The target was a DUF2442 domain-containing protein from Chloroflexota.

Target sequence (residues cited without a prefix): MLLAVVAVEVIGRYRVRLTFNDGVIKEIDFSKHWNKLFGPIFQPLRDPAFFAQVMLPRDSETIEWPNGADLAAEFLYEIGEPIPDPQQTMVAA

Starting antibody Fv (heavy chain H:, light chain L:, each numbered sequentially): VH: EVQLLESGGGLEQPGGSLRLSCVVSGFTVSDYNMNWVRQAPGKGLEWVAIIKANTGRTYHADSVKGRFTISRDDSKNTLFLQMNNLRAEDTAVYYCTTGLYVSPGTYFDFWGQGTLVTVSS VL: DIVMTQSPLSLPVSPGEPASISCRSTQSLNSNGLNRLDWYLQKPGQSPQLLIYLASNRASGVPDRFSGSGSGTYFTLKISRVEAEDFGVYYCVQSDYRRRTFGQGTKLEIK

The two are predicted to dock like this:
């Protein structure tokens, strides 16, 4: 099964939460990764309002911005940070 | 100063092959998504294929999937369309285009002049 | 897949008259508050030229007699007074960031 993004959520300035088709959920702070995004097509992502318009196009395996910039699902998986286990973050009453 | 110049069109028989070229000037071909769009005589526009900036991933319309292949050669700043197993319905003017890019405060959209492909028996 | 349907397919007008062309999609083109619907004009013997992007924004050099409106699944291009250089075929286009889907075209022609 080829890796694919199945959901995207903007969770803050330059921050996204991604769900992959293997069920793994990852978060990315893109402000830490600008130097990995090569070429002028990625320069508009530095505008927070433009960044926030990221979407998962229908029939696509990955996220895309309005100017057609996209990133490989494998790259997103590699740089993504796992979400903390919800059971570990629950506080006993 | 941006130019997209298509070539390689011509007359071919069904089942034949052609390779279209689009020489790009004014920007680097790998820096932006590049498309082929075709127009059959007297008909509307039909998207054919895209090659994505950065990753070089490609997508093709269902009508050409398995027969046509979009590619680029960065050293020649040139986009290609390899057309195999041609059919009469592939007869069209083929345009090289960036498609529309929109960014804050600007846009850019460029089309070549087109190159005619005729497929007839 | 998204289907784009234009109406009318042929629109005879006299210079000085208004014109209105509609475009309907089978799915909403609204993405995060932006409607990804563009309008192009193809004059006889020429490549397509952008008129309107993101539903309502005029491209550089496009006269203000052209206006675009609409959202979601229904969009309209209007020409307040048709001039001689306006004749040709108009296309609406959706972009889903990977591909472009064109309407079938509306031929604006001299009555």
């Amino acid at each position: 099964m080829l890796l694919a993004v199945v959901a995207v959520e903007v969770i803050g300035r330059y921050r996204v939460r991604l769900t992959f088709n293997d069920g793994v959920i990852k978060e990315i702070d893109f402000s830490k990764h600008w130097n990995k995004l090569f070429g002028p097509i990625f320069q508009p992502l530095r505008d927070p309002a433009f960044f926030a318009q990221v979407m998962l196009p229908r029939d696509s395996e990955t996220i895309e911005w309005p100017n057609g910039a996209d990133l490989a699902a494998e790259f997103l998986y590699e740089i993504g940070e796992p979400i903390p286990d919800p059971q570990q973050t629950m506080v006993a009453a | 100063e941006v130019q997209l110049l298509e070539s390689g069109g011509g007359l071919e028989q069904p089942g034949g092959s052609l390779r279209l070229s689009c020489v790009v000037s004014g920007f680097t071909v790998s820096d932006y998504n590049m498309n082929w769009v075709r127009q059959a005589p007297g008909k509307g526009l039909e998207w054919v294929a895209i090659i994505k900036a950065n990753t070089g991933r490609t997508y093709h319309a269902d009508s050409v999937k398995g027969r046509f292949t979009i590619s680029r050669d960065d050293s020649k700043n040139t986009l290609f369309l390899q057309m195999n197993n041609l059919r009469a319905e592939d007869t069209a003017v083929y345009y090289c285009t960036t498609g529309l890019y929109v960014s804050p405060g600007t846009y850019f959209d460029f089309w070549g002049q087109g190159t005619l492909v005729t497929v007839s028996s | 897949d998204i289907v784009m349907t234009q109406s009318p397919l042929s629109l005879p007008v006299s210079p000085g008259e208004p014109a209105s062309i509609s475009c309907r999609s089978t799915q909403s083109l609204n993405s995060n508050g932006l409607n990804r619907l563009d309008w192009y004009l193809q004059k006889p013997g020429q490549s397509p030229q952008l008129l309107i992007y993101l539903a309502s924004n005029r491209a550089s050099g496009v006269p203000d007699r052209f206006s675009g409106s609409g959202s979601g699944t229904y969009f309209t291009l209007k020409i307040s007074r048709v001039e001689a250089e306006d004749f040709g075929v108009y296309y609406c286009v959706q972009s889903d960031y990977r591909r472009r889907t064109f309407g079938q075209g509306t031929k604006l022609e001299i009555k």

All structures and binding changes were predicted computationally, and none was checked by measurement.

## Candidate 1

Predicted affinity following K to R at position H:52 and Y to R at position L:97 was lower than for the starting design, which remained the reference (the best design so far). H:R52 kept the lysine's salt bridges to E64 and D70 and its hydrogen bond to the G68 backbone. L:Y97 had made no steady contact, whereas L:R97 packed against R58 and D59. Repulsion from the similarly charged R58 may have contributed.

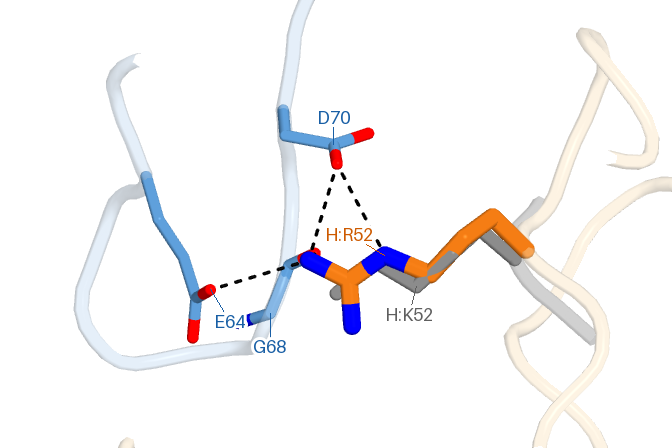
K to R at position H:52 near E64, G68 and D70, with the old side chain gray, the new one orange and target residues blue. Here and below, any dashes link polar atoms that lie close in one sampled model; the text follows the consensus of the predictions, so the two can differ.

## Candidate 2

Engineered into the reference, A to N at position H:53 and Y to T at position H:101 roughly preserved predicted binding and were not retained. Like their predecessors, H:N53 lay against I41 and H:T101 against N67, suggesting some tolerance of side-chain size at both sites.

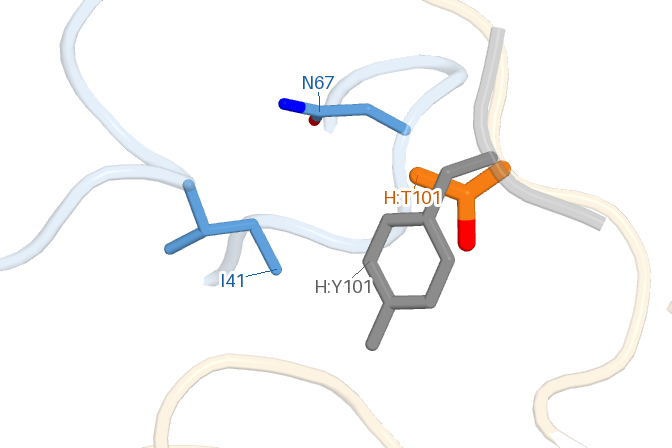
Y to T at position H:101, with I41 and N67.

## Candidate 3

The variant with Y to F at position H:32 and Y to I at position L:97 was predicted to bind more weakly and was discarded. H:F32 still rested on P40, and L:I97 reached M55 and E64. However, L:S31 lost M55, L:N32 lost its hydrogen bond to V54, and H:Y101 left N67. The new packing may have come at the expense of these contacts.

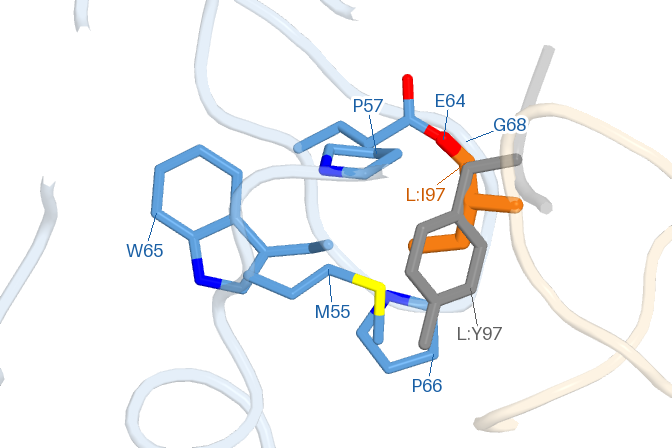
Y to I at position L:97, with M55, P57, E64 and P66.

## Candidate 4

Computed affinity following D to E at position H:31 and S to T at position H:103 was essentially unchanged, and the reference stood. Both mutations conserved side-chain chemistry, and the respective contacts with P40 and P44 persisted.

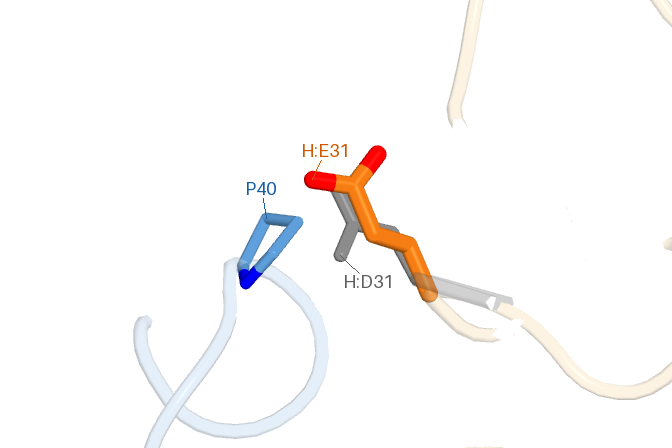
D to E at position H:31, beside P40.

## Candidate 5

Introducing N to R at position L:32 and Y to F at position L:97 loosened predicted binding, so neither was kept. L:N32 had hydrogen-bonded to the backbone of Q53 and V54, and L:R32 bonded to that of A52 and V54. L:F97 packed against M55, P57 and E64 through P66. As in candidate 3, this new packing coincided with L:S31 leaving M55 and H:Y101 leaving N67.

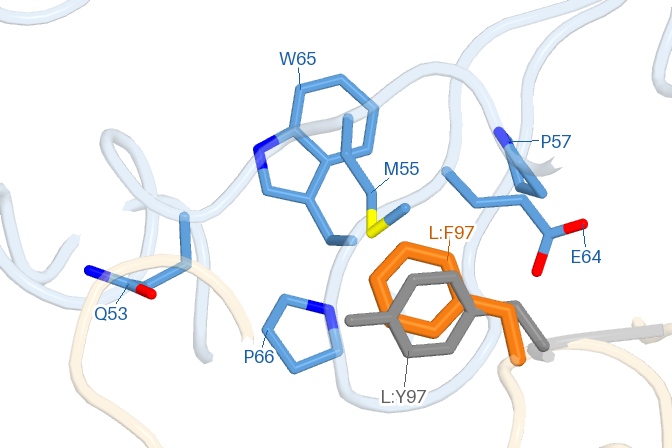
Y to F at position L:97, with M55, P57, E64, W65 and P66.

## Candidate 6

The variant with L to M at position L:34 and Y to L at position L:97 bound about as well as the reference in the model and did not replace it. L:M34 kept the contact with Q53 and added P66, whose backbone also gained a hydrogen bond from L:R36. L:L97 only grazed P57. The added contacts brought no evident benefit.

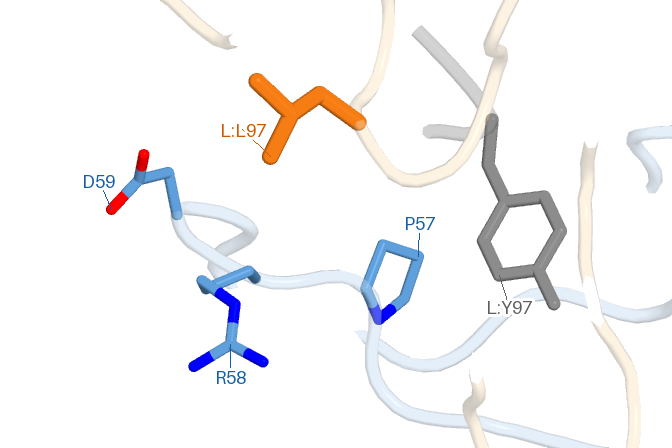
Y to L at position L:97 near P57, R58 and D59, with the old binder laid onto the new pose.

## Candidate 7

Predicted affinity following D to L at position H:31 and P to M at position H:104 was far lower, and both mutations were dropped. The original residues had touched P40 and D47, respectively. The variant could not be placed reliably on the target, so its contacts offered no explanation.

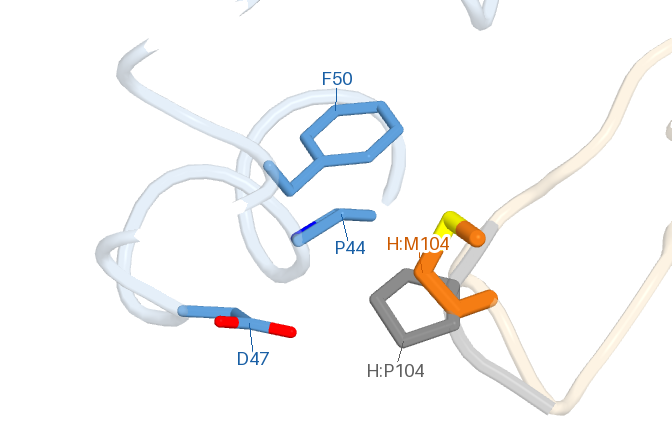
P to M at position H:104, with P44, D47 and F50.

## Candidate 8

Engineered into the reference, R to E at position H:57 and R to G at position L:98 greatly loosened predicted binding and were rejected. H:R57 had formed salt bridges with E61 and D70, and L:R98 had engaged D59 and S60. No dependable binding geometry emerged. An acid facing this acidic patch was plausibly repelled, although glycine also removed the packing at L:98.

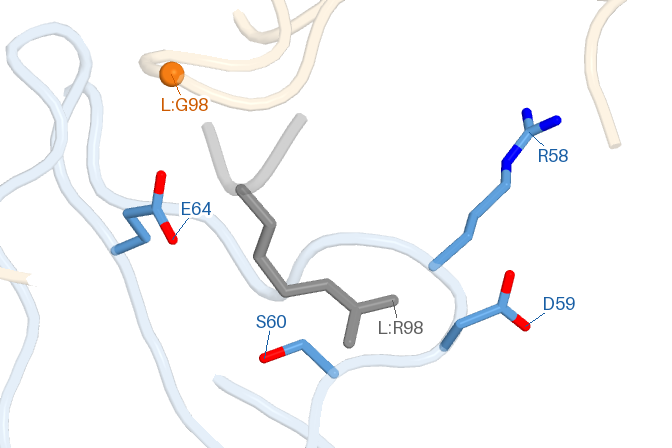
R to G at position L:98 near R58, D59, S60 and E64, with the variant laid onto the earlier pose.

## Candidate 9

The variant with Q to W at position L:27 and R to F at position L:98 was expected to bind more weakly and was set aside. The aromatic rings still packed on R58 and D59, respectively, but the original hydrogen bonds to R58 and the D59 backbone disappeared. Contacts with S60, M55 and N67 were also lost. Bulk apparently did not compensate on this polar loop.

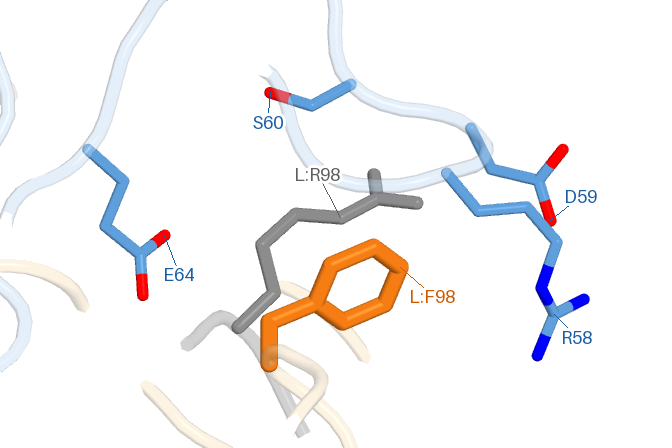
R to F at position L:98, with R58, D59, S60 and E64.

## Candidate 10

Computed affinity following T to R at position H:55 and P to Y at position H:104 was higher, and this candidate became the reference. H:T55 had skimmed D70, while H:R55 made no steady contact. H:P104 had touched D47, whereas H:Y104 packed against F50, Q53 and P66 and hydrogen-bonded to Q53. H:G105 also gained a backbone hydrogen bond to P66. The tyrosine ring suited this partly hydrophobic surface and was the likelier contributor, though it was not tested alone.

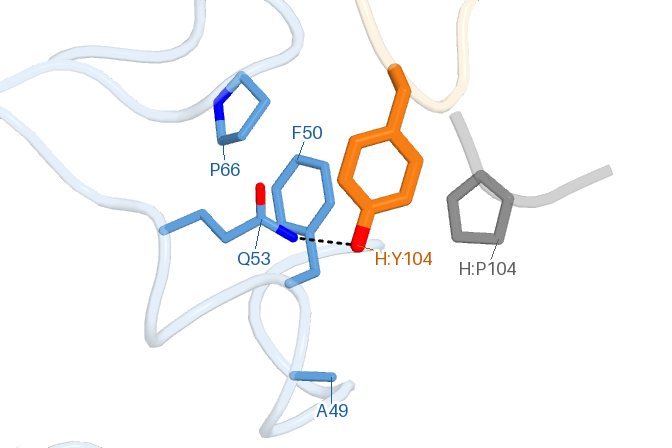
P to Y at position H:104 near A49, F50, Q53 and P66, with the old binder laid onto the new pose.

## Candidate 11

Introducing Y to P at position H:104 and R to S at position L:98 sharply loosened predicted binding, and the reference was kept. Proline only brushed F50, giving up the tyrosine's packing and hydrogen bond. In the reference, L:R98 had engaged S60 and formed a salt bridge with E61, whereas serine only bonded to D59 through its backbone. H:N33 also lost its hydrogen bond to G68.

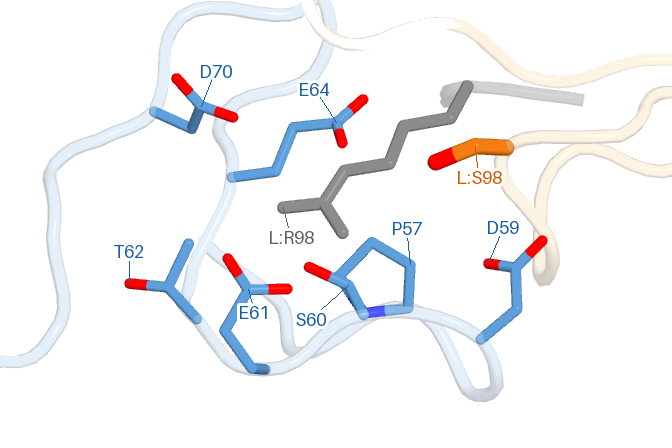
R to S at position L:98, with D59, S60 and E61.

## Candidate 12

The variant with K to Y at position H:52 and N to F at position L:32 was predicted to bind far more weakly and was discarded. H:Y52 merely packed on G68, without the lysine's hydrogen bond or salt bridges. L:F32 touched Q53 but could not reproduce the asparagine's hydrogen bonds. The binder shifted, and H:R55 and H:R57 paired with D70 and E64, apparently without making up the loss.

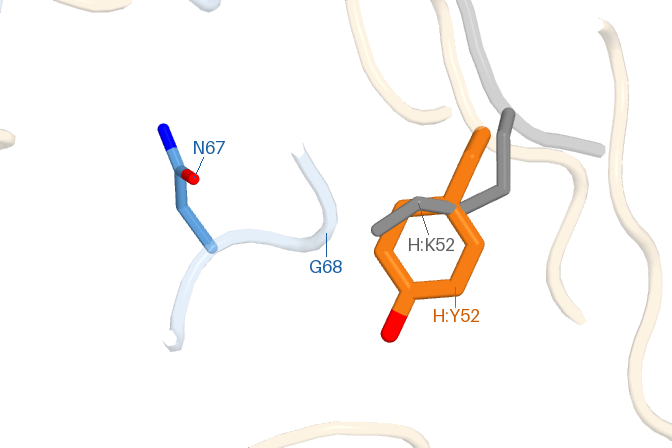
K to Y at position H:52 near N67 and G68, with the old binder laid onto the new pose.

## Candidate 13

Predicted affinity following T to S at position H:106 and R to I at position L:98 was higher, making this the new reference. Threonine had lightly touched P66 through G68, and serine grazed only P66. L:I98 gave up the E61 salt bridge but packed on P57 and S60 and bonded to D59 through its backbone. The pose shifted, bringing H:R55 against A72 and H:V102 against P44 while H:R57 lost D70. Branched hydrophobic packing may have helped, but could not be separated from this rearrangement.

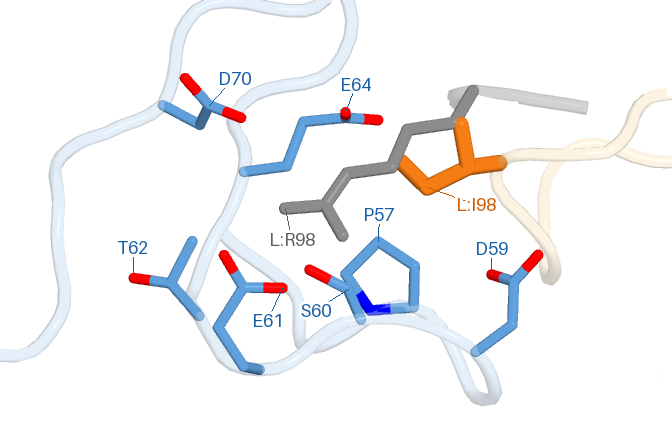
R to I at position L:98, with P57, D59, S60 and E61.

## Candidate 14

Engineered into the reference, Y to V at position H:104 and I to M at position L:98 loosened predicted binding and were not retained. H:Y104 had only lightly touched F50 and N67 in this pose, and the shorter valine made no steady contact. L:M98 kept P57 and the backbone bond to D59 but packed on D59 instead of S60. Contacts from H:R55 to A72 and H:Y107 to N67 also vanished, leaving no single evident cause.

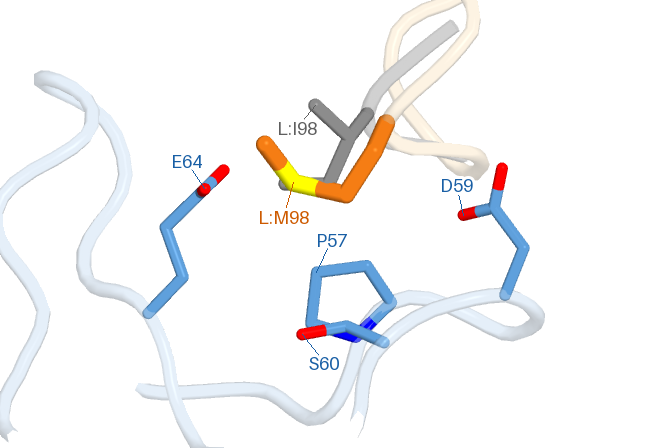
I to M at position L:98, with P57, D59, S60 and E64.

## Candidate 15

The variant with Y to W at position H:32 and Y to V at position L:97 was predicted to bind more strongly and became the reference. The larger H:W32 ring extended the P40 contact to I41, while L:V97 packed on R58 and D59 as the tyrosine had in the preceding reference. H:Y104 settled against F50, although H:V102 left P44 and H:Y107 left N67. Better coverage of the hydrophobic helix residues plausibly contributed, but neither mutation was isolated.

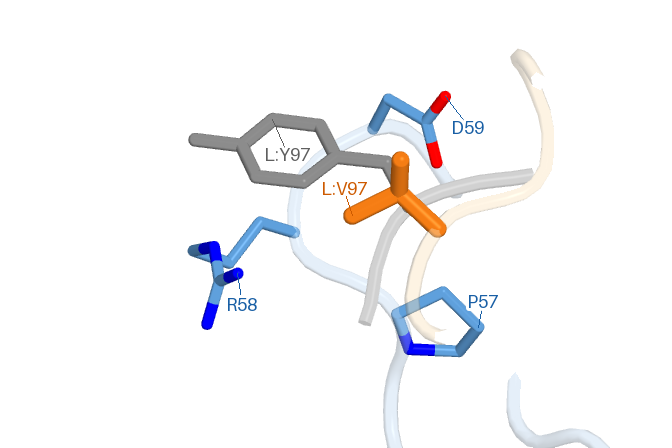
Y to V at position L:97, with P57, R58 and D59.

## Candidate 16

Computed affinity following D to K at position H:31 and Y to I at position H:59 was far lower, and both were rejected. H:K31 still touched P40 despite the reversed charge. H:I59 lacked the hydroxyl for the tyrosine's hydrogen bond to E61, and H:N54 lost its bond to the F38 backbone. Either mutation could have been responsible.

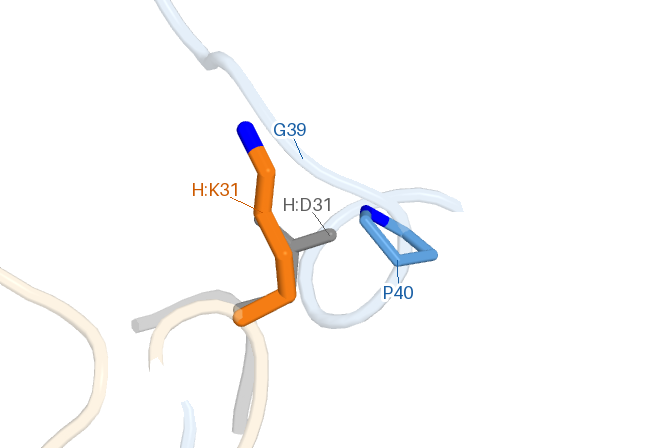
D to K at position H:31, with G39 and P40.

## Candidate 17

Introducing N to E at position L:32 and R to Y at position L:99 greatly loosened predicted binding, leaving the reference in place. L:E32 only skimmed A52 and Q53, and its carboxylate could not donate hydrogen bonds as the asparagine had. L:Y99 lost the arginine's salt bridge and backbone bond to D59, and L:V97 and L:I98 also released D59. The light chain thus appeared to lose much of its polar anchoring.

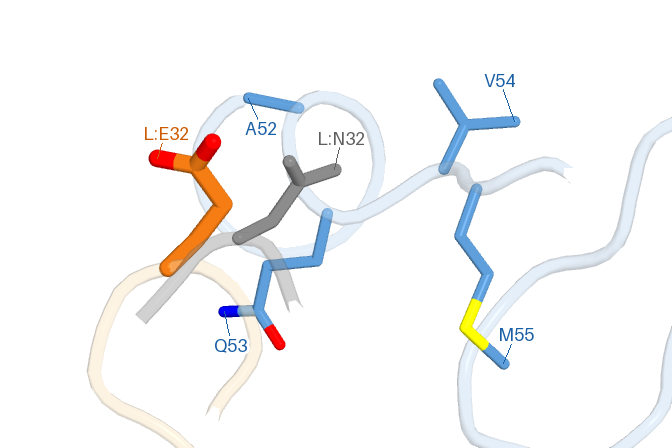
N to E at position L:32, with A52, Q53, V54 and M55.

## Candidate 18

The variant with Y to P at position H:104 and V to Y at position L:97 was expected to bind more weakly and was not adopted. Proline still touched F50 but lost the tyrosine's hydrogen bond to its backbone and the packing on P66. L:Y97 contacted R58 and D59 as valine had. New backbone bonds from L:S28 and L:D96 to R58 apparently did not offset the losses.

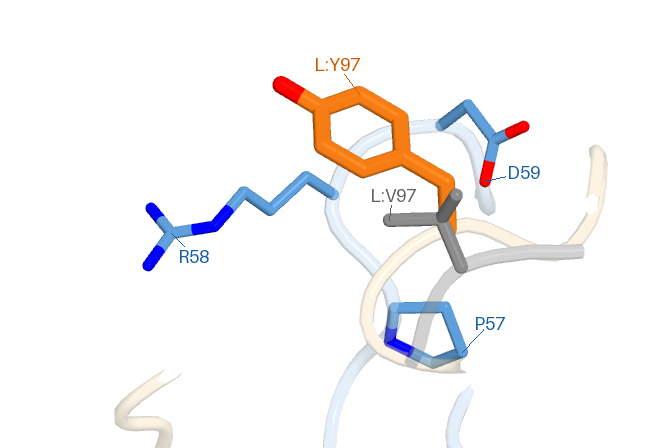
V to Y at position L:97, with P57, R58 and D59.

## Final design and target preferences

Candidate 15 was the best design overall, with a confidently modelled interface and far stronger predicted binding than the start. It carried H:W32, H:R55, H:Y104, H:S106, L:V97 and L:I98.

Final sequence: VH: EVQLLESGGGLEQPGGSLRLSCVVSGFTVSDWNMNWVRQAPGKGLEWVAIIKANRGRTYHADSVKGRFTISRDDSKNTLFLQMNNLRAEDTAVYYCTTGLYVSYGSYFDFWGQGTLVTVSS VL: DIVMTQSPLSLPVSPGEPASISCRSTQSLNSNGLNRLDWYLQKPGQSPQLLIYLASNRASGVPDRFSGSGSGTYFTLKISRVEAEDFGVYYCVQSDVIRRTFGQGTKLEIK

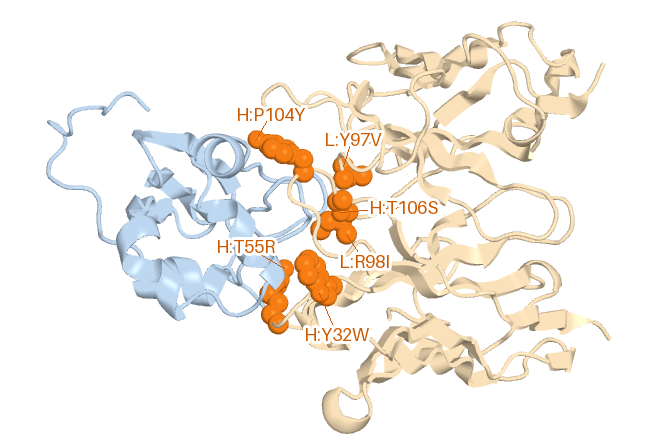
The final complex, with the target pale blue, the binder pale orange and side chains that differ from the start shown as orange spheres.

Because mutations came in pairs, preferences at individual positions remained inferences. The predictions favored positive charge facing the target's acidic loops: H:K52 against E64 and D70, H:R55 against E61 and D70, H:R57 against E61, and L:R99 against D59. They also favored hydrogen-bond donors, with H:Y59 at E61, L:Q27 at R58, L:N32 at the Q53 and V54 backbone, and H:N33 at the G68 backbone.

Large aromatics were favored on the hydrophobic surfaces, with H:W32 over P40 and I41 and H:Y104 against F50 and P66. The loop from R58 to S60 was best matched by the branched aliphatic residues L:V97 and L:I98. Modest changes at H:53, H:101, H:103 and L:34 appeared tolerated.

The predictions disfavored variants that replaced H:K52 or L:N32, reversed the charge at H:57, lost the acid at H:31, put a positive charge at L:97 near R58, or removed the tyrosine at H:104. Added packing was a poor guide when existing hydrogen bonds and salt bridges were given up for it, though candidate 13 showed that such a trade could be favorable in the model.